Editing a minibinder against a Helicobacter BspA family protein

The target is a BspA family leucine-rich repeat surface protein from Helicobacter, possibly a single domain of it.

Target sequence: MGDIDVSAVTDMGELFERSKRTDFSGIESWDASQVTDVSSMFFRAEFFNTDISKWNVSNVKNMSRMFSWATSFNQPLESWDISKVENMDSMFYGAESFSQMLDSWNLSVEKLKKYFEKHDDF

Starting binder sequence: QRLTRRQRLERYYQEQFKRQADIELEQFKRRQGRPASLTDAARIFRRVRRAEDRKLQAALAAQ

The two are predicted to dock like this:
């Protein structure tokens, strides 16, 4: 999927929701700089584990449920600029393999706890 | 509106997640002599979340 030009895309919400794909190769190089919404993008994408650490997410506002039940996902996110994100509720709920460093995110532990909670609107 | 059995169990184990997560953070602090970092906390929350979800699924499957 590396030949797909996504540089003008602003909404990637639910794009790979419940995807059964085992091969996401090429998305590593997507230009996400104009994206504002990635809510549920990989919700229940159970085989997804592609390195997206180099995505520019600095304009994203909504990451809610982005990796919820993405049970294979374990890639570094610490380099992401999340300063504009307004909603990360349930981002890691059910992300059973995720164990990356997050110390650069400058969040309270109490706020981080909400990312592992089930949100009522599921 | 009245909650279903599934909804009541989901709420119960969500509250257990919050409670167990706080217990594990305090235990970490006592064992390590420092508060949990975000990285340490994420590991704790992932482990506790998984444990409480397994209990929920077992309770939902009970016949």
């Amino acid at each position: 999927m590396g030949d797909i030009d996504v540089s003008a895309v602003t909404d990637m919400g639910e794009l790979f929701e419940r995807s059964k794909r085992t091969d996401f190769s090429g998305i590593e190089s997507w230009d996400a700089s104009q994206v504002t919404d990635v809510s549920s993008m990989f919700f229940r994408a159970e085989f997804f584990n592609t390195d997206i650490s180099k995505w520019n997410v600095s304009n994203v506002k909504n990451m809610s449920r982005m990796f919820s039940w993405a049970t294979s996902f374990n890639q570094p996110l610490e380099s992401w600029d999340i300063s504009k994100v307004e909603n990360m509720d349930s981002m890691f709920y059910g992300a059973e393999s995720f164990s990356q460093m997050l110390d650069s995110w400058n969040l309270s532990v109490e706020k981080l706890k909400k990312y592992f909670e089930k949100h009522d609107d599921f | 509106q009245r909650l279903t059995r599934r909804q009541r169990l989901e709420r119960y184990y969500q509250e257990q997640f919050k409670r167990q997560a706080d217990i594990e953070l305090e235990q970490f602090k006592r064992r390590q002599g420092r508060p949990a970092s975000l990285t340490d906390a994420a590991r704790i929350f992932r482990r506790v979340r998984r444990a409480e979800d397994r209990k929920l699924q077992a309770a939902l499957a009970a016949q």

All structures and binding effects described here are predicted by computation, and none has been measured.

The first design carries A21->G + S37->N + L38->F, and as a result much of the predicted affinity is lost. In the starting binder, A21 and S37 only graze the target, but L38, on helix 2, nestles among target L102, D103, L107, V109 and L112. The edited binder cannot be placed reliably. Phenylalanine may crowd this largely hydrophobic pocket, and glycine may loosen helix 1, but the effects cannot be separated. The starting design remains the incumbent, the best so far and the basis for further edits.

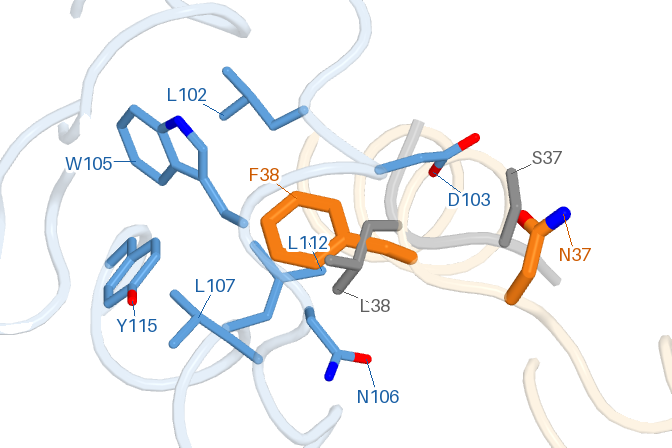
L38->F and S37->N near target L102, D103, L107 and L112, with old side chains gray, new ones orange and target residues blue. In every panel, a dashed line is a polar contact in that particular model; the description keeps to bonds found in a majority of the models.

F17->L + R50->N leaves a far weaker binder in the prediction. F17, on binder helix 1, lies against target K113, F116 and E117, while binder R50 only brushes target E96. With no dependable model of the new complex, loss of the broad aromatic face is a likely but unproven cause. Neither edit is kept.

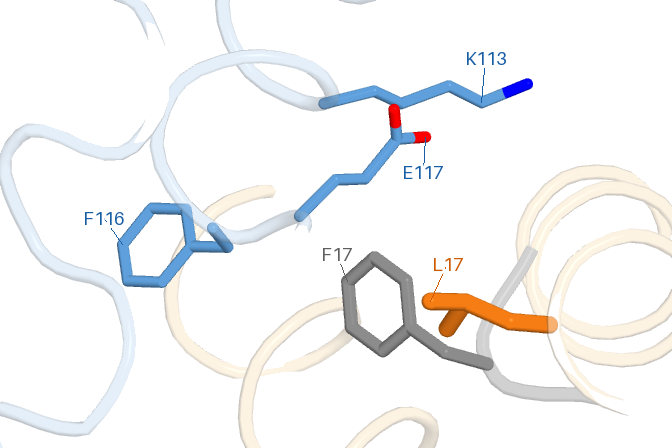
F17->L beside target K113, F116 and E117.

The model says R2->P + Q14->N strengthens the interface. Binder position 2 is in a loop and makes no lasting contact before or after. On helix 1, Q14 rests against target E117, whereas the shorter N14 meets target K118 and hydrogen bonds to its backbone. Binder E10 also adds packing to its salt bridge with that lysine. The shorter amide seems better placed, although proline could contribute indirectly. Both edits pass into the new incumbent.

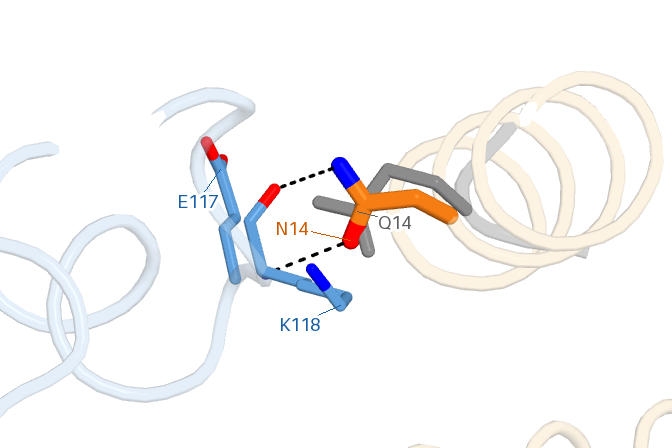
Q14->N beside target E117 and K118.

Computationally, the design carrying N14->G + L38->F + R49->Y binds much less favorably than the incumbent. It gives up the amide next to target K118, the leucine in the pocket, and a helix 2 arginine that touches target Y93 and hydrogen bonds to the backbone of target F116. No convincing bound arrangement emerges. Phenylalanine at 38 is again suspect, but again it has company, and the incumbent stays.

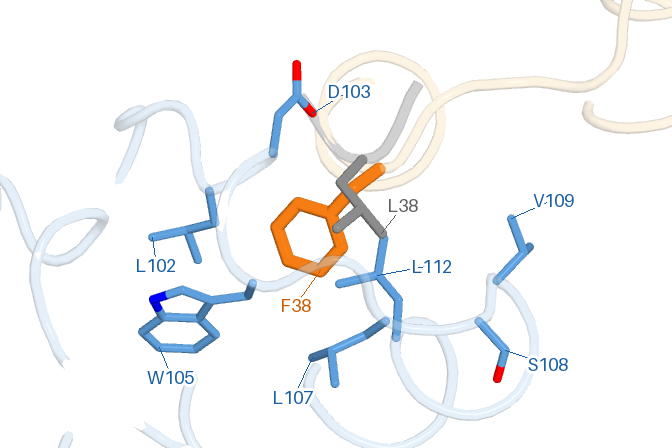
L38->F among target L102, W105, L107, V109 and L112.

As a result of L25->Y, predicted affinity falls. This helix 1 position touches target V109 with either side chain, but binder L38 and A41 now lose their own contacts with that valine. The larger ring probably keeps helix 2 from closing around it, which illustrates how an edit can preserve its own contact at its neighbors' expense. L25 is retained.

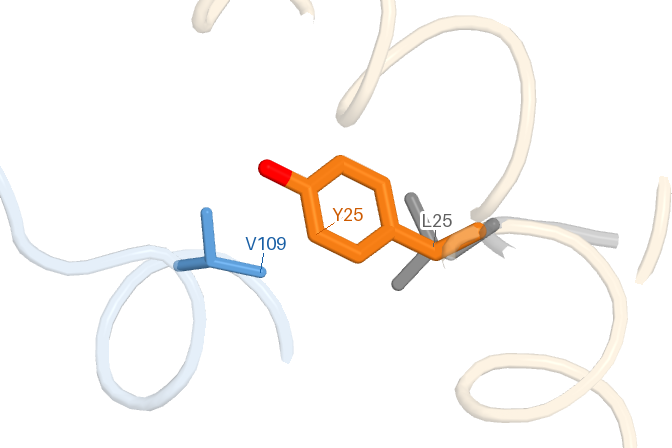
L25->Y next to target V109.

Q32->H + T39->S + R46->I yields what is predicted to be a stronger binder. Binder position 32 has no stable contact either way. S39 does what threonine did, touching target M101 and hydrogen bonding to target D103 and the L102 backbone. Further along helix 2, position 46 trades a hydrogen bond to the backbone of target F98 for packing against target E96, F98 and F116, and binder D53 gains contact with target W69. A hydrophobic side chain beside aromatic rings is a plausible source of the gain, though it is not isolated. All three edits are carried forward.

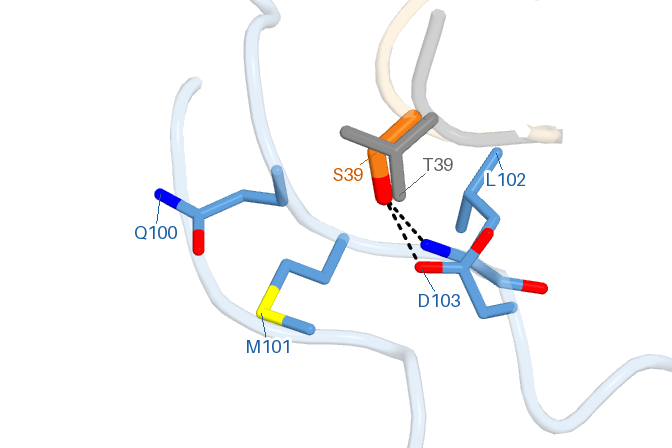
T39->S beside target Q100, M101, L102 and D103.

According to the model, L38->W + F45->E + I46->D greatly weakens the interface. In the incumbent these helix 2 residues form a nonpolar face, with F45 lying against target V109, L112, K113 and F116. The variant has no trustworthy docked structure. Burying carboxylates costs them their surrounding water, and tryptophan may be too large for the leucine pocket, so any of the edits could be harmful. All are dropped.

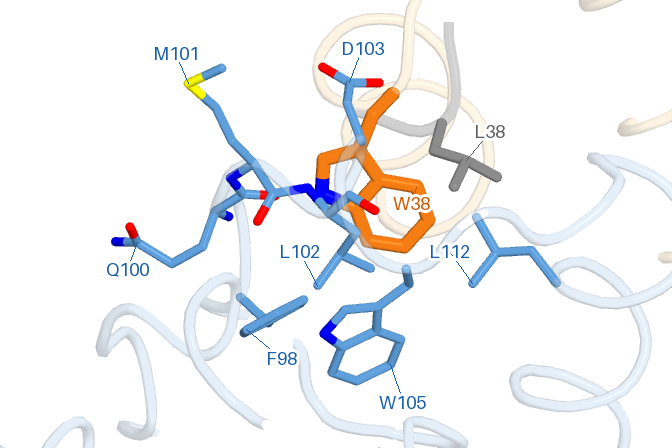
L38->W, overlaid on the incumbent's pose, near target L102, D103, W105 and L112.

With F17->Y + F45->Y, computed binding compares very poorly with the incumbent's. Both binder phenylalanines press on target K113 and F116, from different helices. Each edit adds only a hydroxyl, yet the model no longer settles on a complex. At least one ring probably lacks the room or the hydrogen bond partner for a polar tip, and both phenylalanines stay.

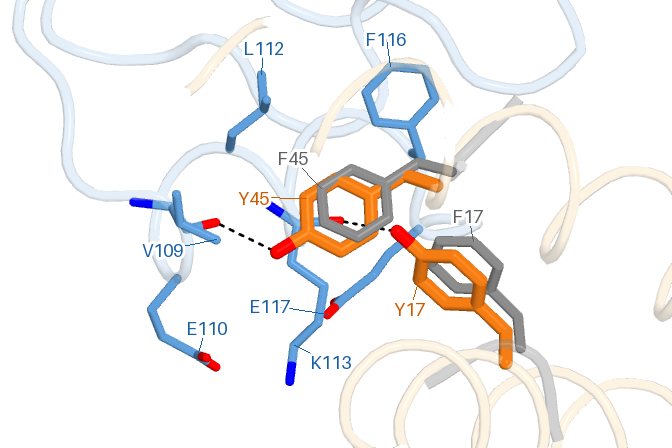
F45->Y and F17->Y near target V109, L112, K113, F116 and E117.

Following N14->Y + A21->W + R43->V, expected affinity drops sharply. In the incumbent, N14 bonds to the backbone of target K118, the small A21 sits against target K113, and R43 hardly reaches target S99. Large rings on helix 1 could hold it away from the target, but the variant's placement is too uncertain to confirm this. The incumbent is unchanged.

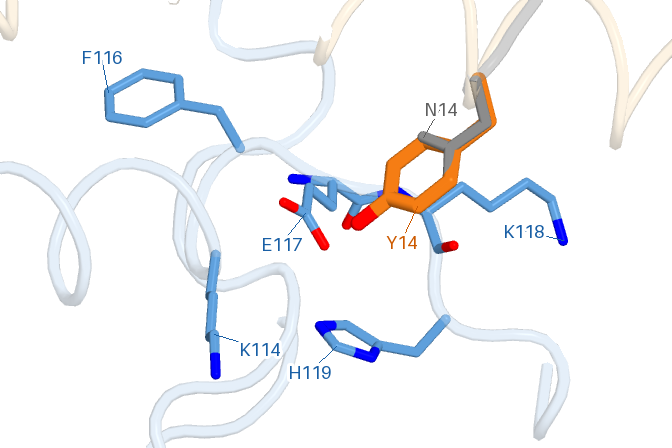
N14->Y, overlaid on the incumbent's pose, near target E117, K118 and H119.

D22->S + L38->G + R49->V makes for a much weaker predicted binder. Binder D22 sits near the like-charged target E110 but also forms a salt bridge with target K113, so serine would remove an attraction along with a repulsion. Glycine would empty the leucine pocket, and valine lacks arginine's reach toward target Y93 and F116. There is no reliable structure to apportion the loss, and nothing is kept.

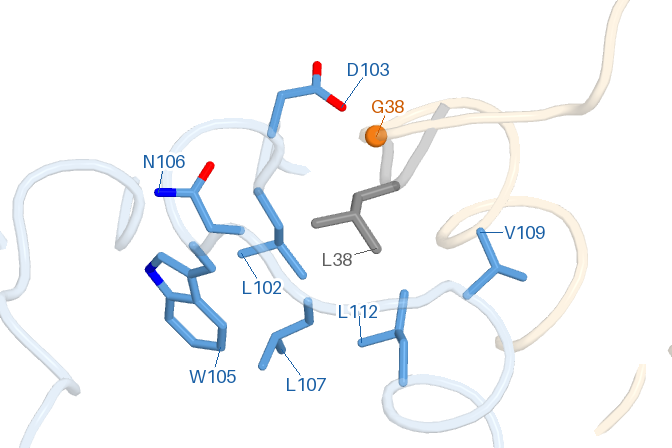
L38->G, overlaid on the incumbent's pose, among target L102, L107, V109 and L112.

The model finds that F17->Y + I46->L weakens the interface. Binder Y17 keeps the ring's contacts and adds a hydrogen bond to the backbone of target K113. L46, however, holds only target F116, letting go of E96 and F98. Binder R49 gains packing against target F116, but binder E10 loses its salt bridge to target K118 and binder D53 its contact with target W69. Leucine branches further from the backbone than isoleucine and may fit less well. Since Y17 can be accommodated here, F45->Y becomes the likelier problem in the earlier double tyrosine design. The incumbent holds.

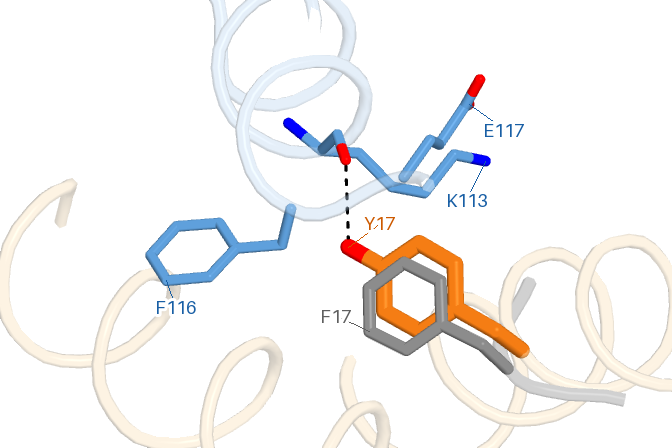
F17->Y beside target K113, F116 and E117.

In the calculation, the design carrying L38->R binds far less favorably than the incumbent. Arginine touches target N106 and L107 and hydrogen bonds to the L107 backbone, but abandons target L102, D103, V109 and L112. Binder S39 loses its bond to the target L102 backbone, and binder E10 its salt bridge. A new backbone hydrogen bond from binder K18 to target K113 does not compensate. This lone edit suggests that filling the pocket with nonpolar atoms matters more than adding polar contacts nearby. Leucine stays.

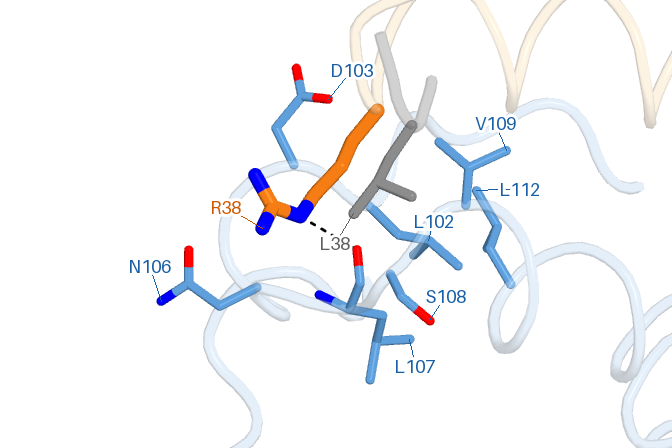
L38->R among target L102, N106, L107, V109 and L112.

As a result of L38->K + S39->H + R50->N, a great deal of modelled affinity is lost. Lysine brings charge to the same pocket, histidine puts a ring where serine bonds closely to target L102 and D103, and asparagine shortens a side chain that now rests on target E96. The binder finds no well-defined position. The result agrees with the arginine design without singling out lysine, and the edits are discarded.

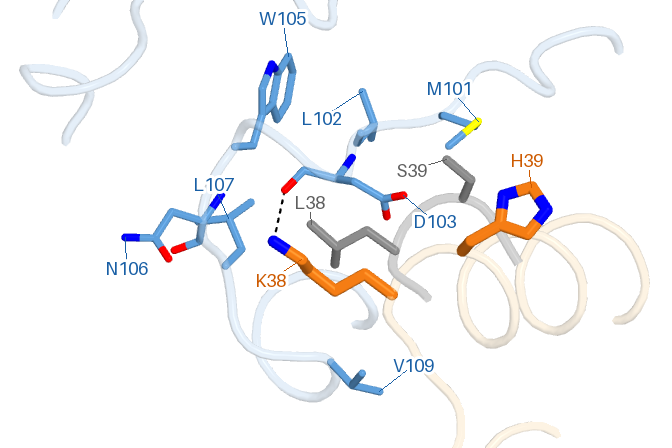
L38->K and S39->H near target M101, L102, D103 and L107.

E10->K + R49->P is predicted to leave the binder far weaker. The charge reversal at binder position 10 would turn attraction to target K118 into repulsion. Proline removes the arginine that meets target Y93 and F116 and, lacking a backbone amide hydrogen, may also disrupt helix 2. Both explanations are inferences, since no credible complex is obtained. Neither edit is adopted.

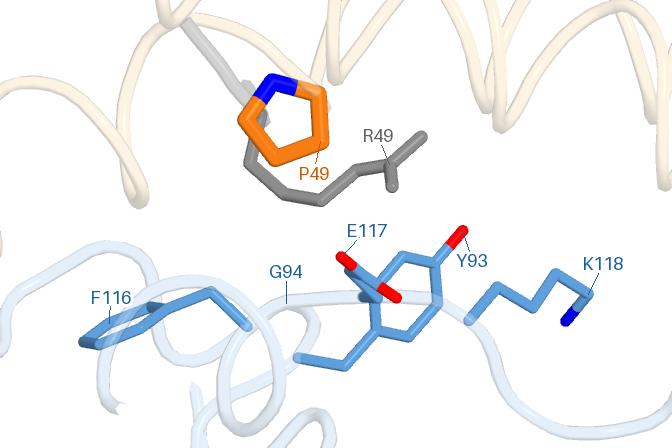
R49->P near target Y93, G94 and F116.

The model says K18->Q + A36->L + A41->D severely weakens the interface. Binder K18 normally leans on target E117, while the loop residue A36 skims target V109 and A41, on helix 2, sits directly against it. The new binding geometry is unresolved, but aspartate against a valine is the most evident chemical mismatch of the three. The incumbent stands.

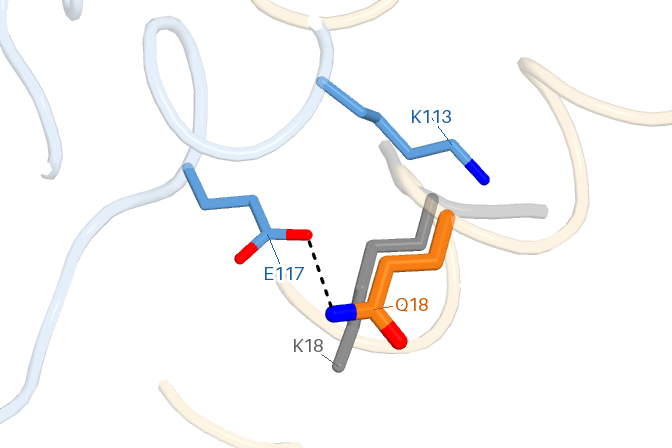
K18->Q beside target K113 and E117.

Computationally, the design carrying I46->V binds more favorably than the incumbent and takes its place. Valine keeps the contacts with target E96, F98 and F116, and binder N14 gains contact with target E117. Like isoleucine, and unlike leucine, valine branches at the beta carbon. Keeping that shape with one carbon fewer may let the helices seat better, though the nearly unchanged contacts do not fully explain the gain.

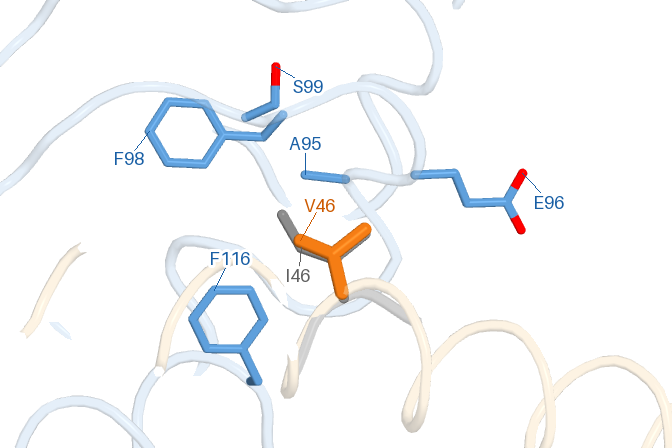
I46->V among target E96, F98 and F116.

With Q16->E, predicted affinity is essentially neither gained nor lost. This helix 1 position has no persistent target contact as either glutamine or glutamate, so the added charge presumably faces solvent. The incumbent keeps Q16.

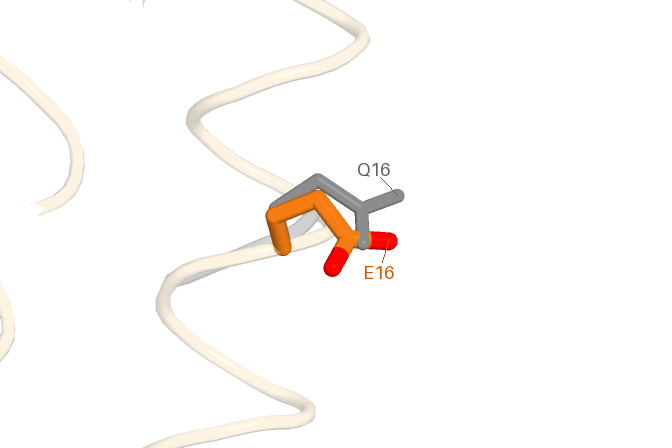
Q16->E, with no target residue close enough to be drawn.

E10->D + L38->Y gives a binder expected to be far weaker. Aspartate keeps the negative charge but may fall short of target K118, while tyrosine brings a bulky, polar-tipped ring to the pocket around target L102, L107 and L112. The model cannot dock this design with any certainty. The other aromatic replacements at 38 point toward tyrosine as the cause, without clearing aspartate. Neither edit is retained.

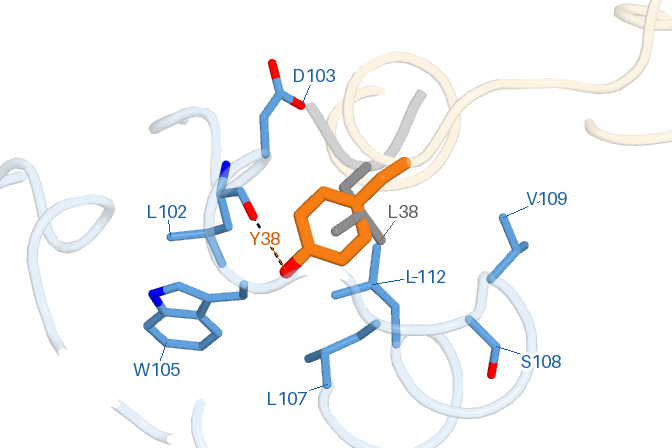
L38->Y among target L102, W105, L107, V109 and L112.

The best design overall differs from the start by R2->P + Q14->N + Q32->H + T39->S + R46->V. It is predicted to bind far better than the starting design, with a confidently modelled interface.

Final binder sequence: QPLTRRQRLERYYNEQFKRQADIELEQFKRRHGRPASLSDAARIFVRVRRAEDRKLQAALAAQ

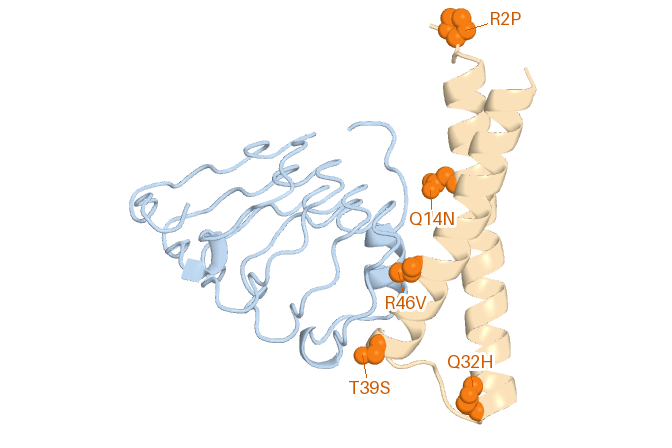
The whole final complex, with the target pale blue, the binder pale orange and side chains that differ from the start as orange spheres.

Against this target, the predictions favor a closely fitted nonpolar core. Binder position 38 wants leucine in the pocket lined by target L102, L107, V109 and L112. Every design with an aromatic residue, a positive charge or glycine there fares far worse, although only arginine is tested alone. Phenylalanines at binder 17 and 45 cover target K113 and F116, and binder L25 and A41 flank target V109. At binder 46, facing target E96, F98 and F116, a compact beta-branched side chain is preferred, with valine ahead of isoleucine.

Around this core, the favored designs keep alanine at 21 and use short polar side chains to reach the target's backbone: N14 for target K118, and serine or threonine at 39 for target L102 and D103. They retain salt bridges from binder E10 and D22 to target K118 and K113, respectively, and binder R49 beside target Y93, though the evidence for these positions comes from combined edits. The predictions argue against charge or extra bulk in the core and, less directly, against glycine or proline within the helices. A new hydrogen bond is unlikely to help if existing packing is given up along the way.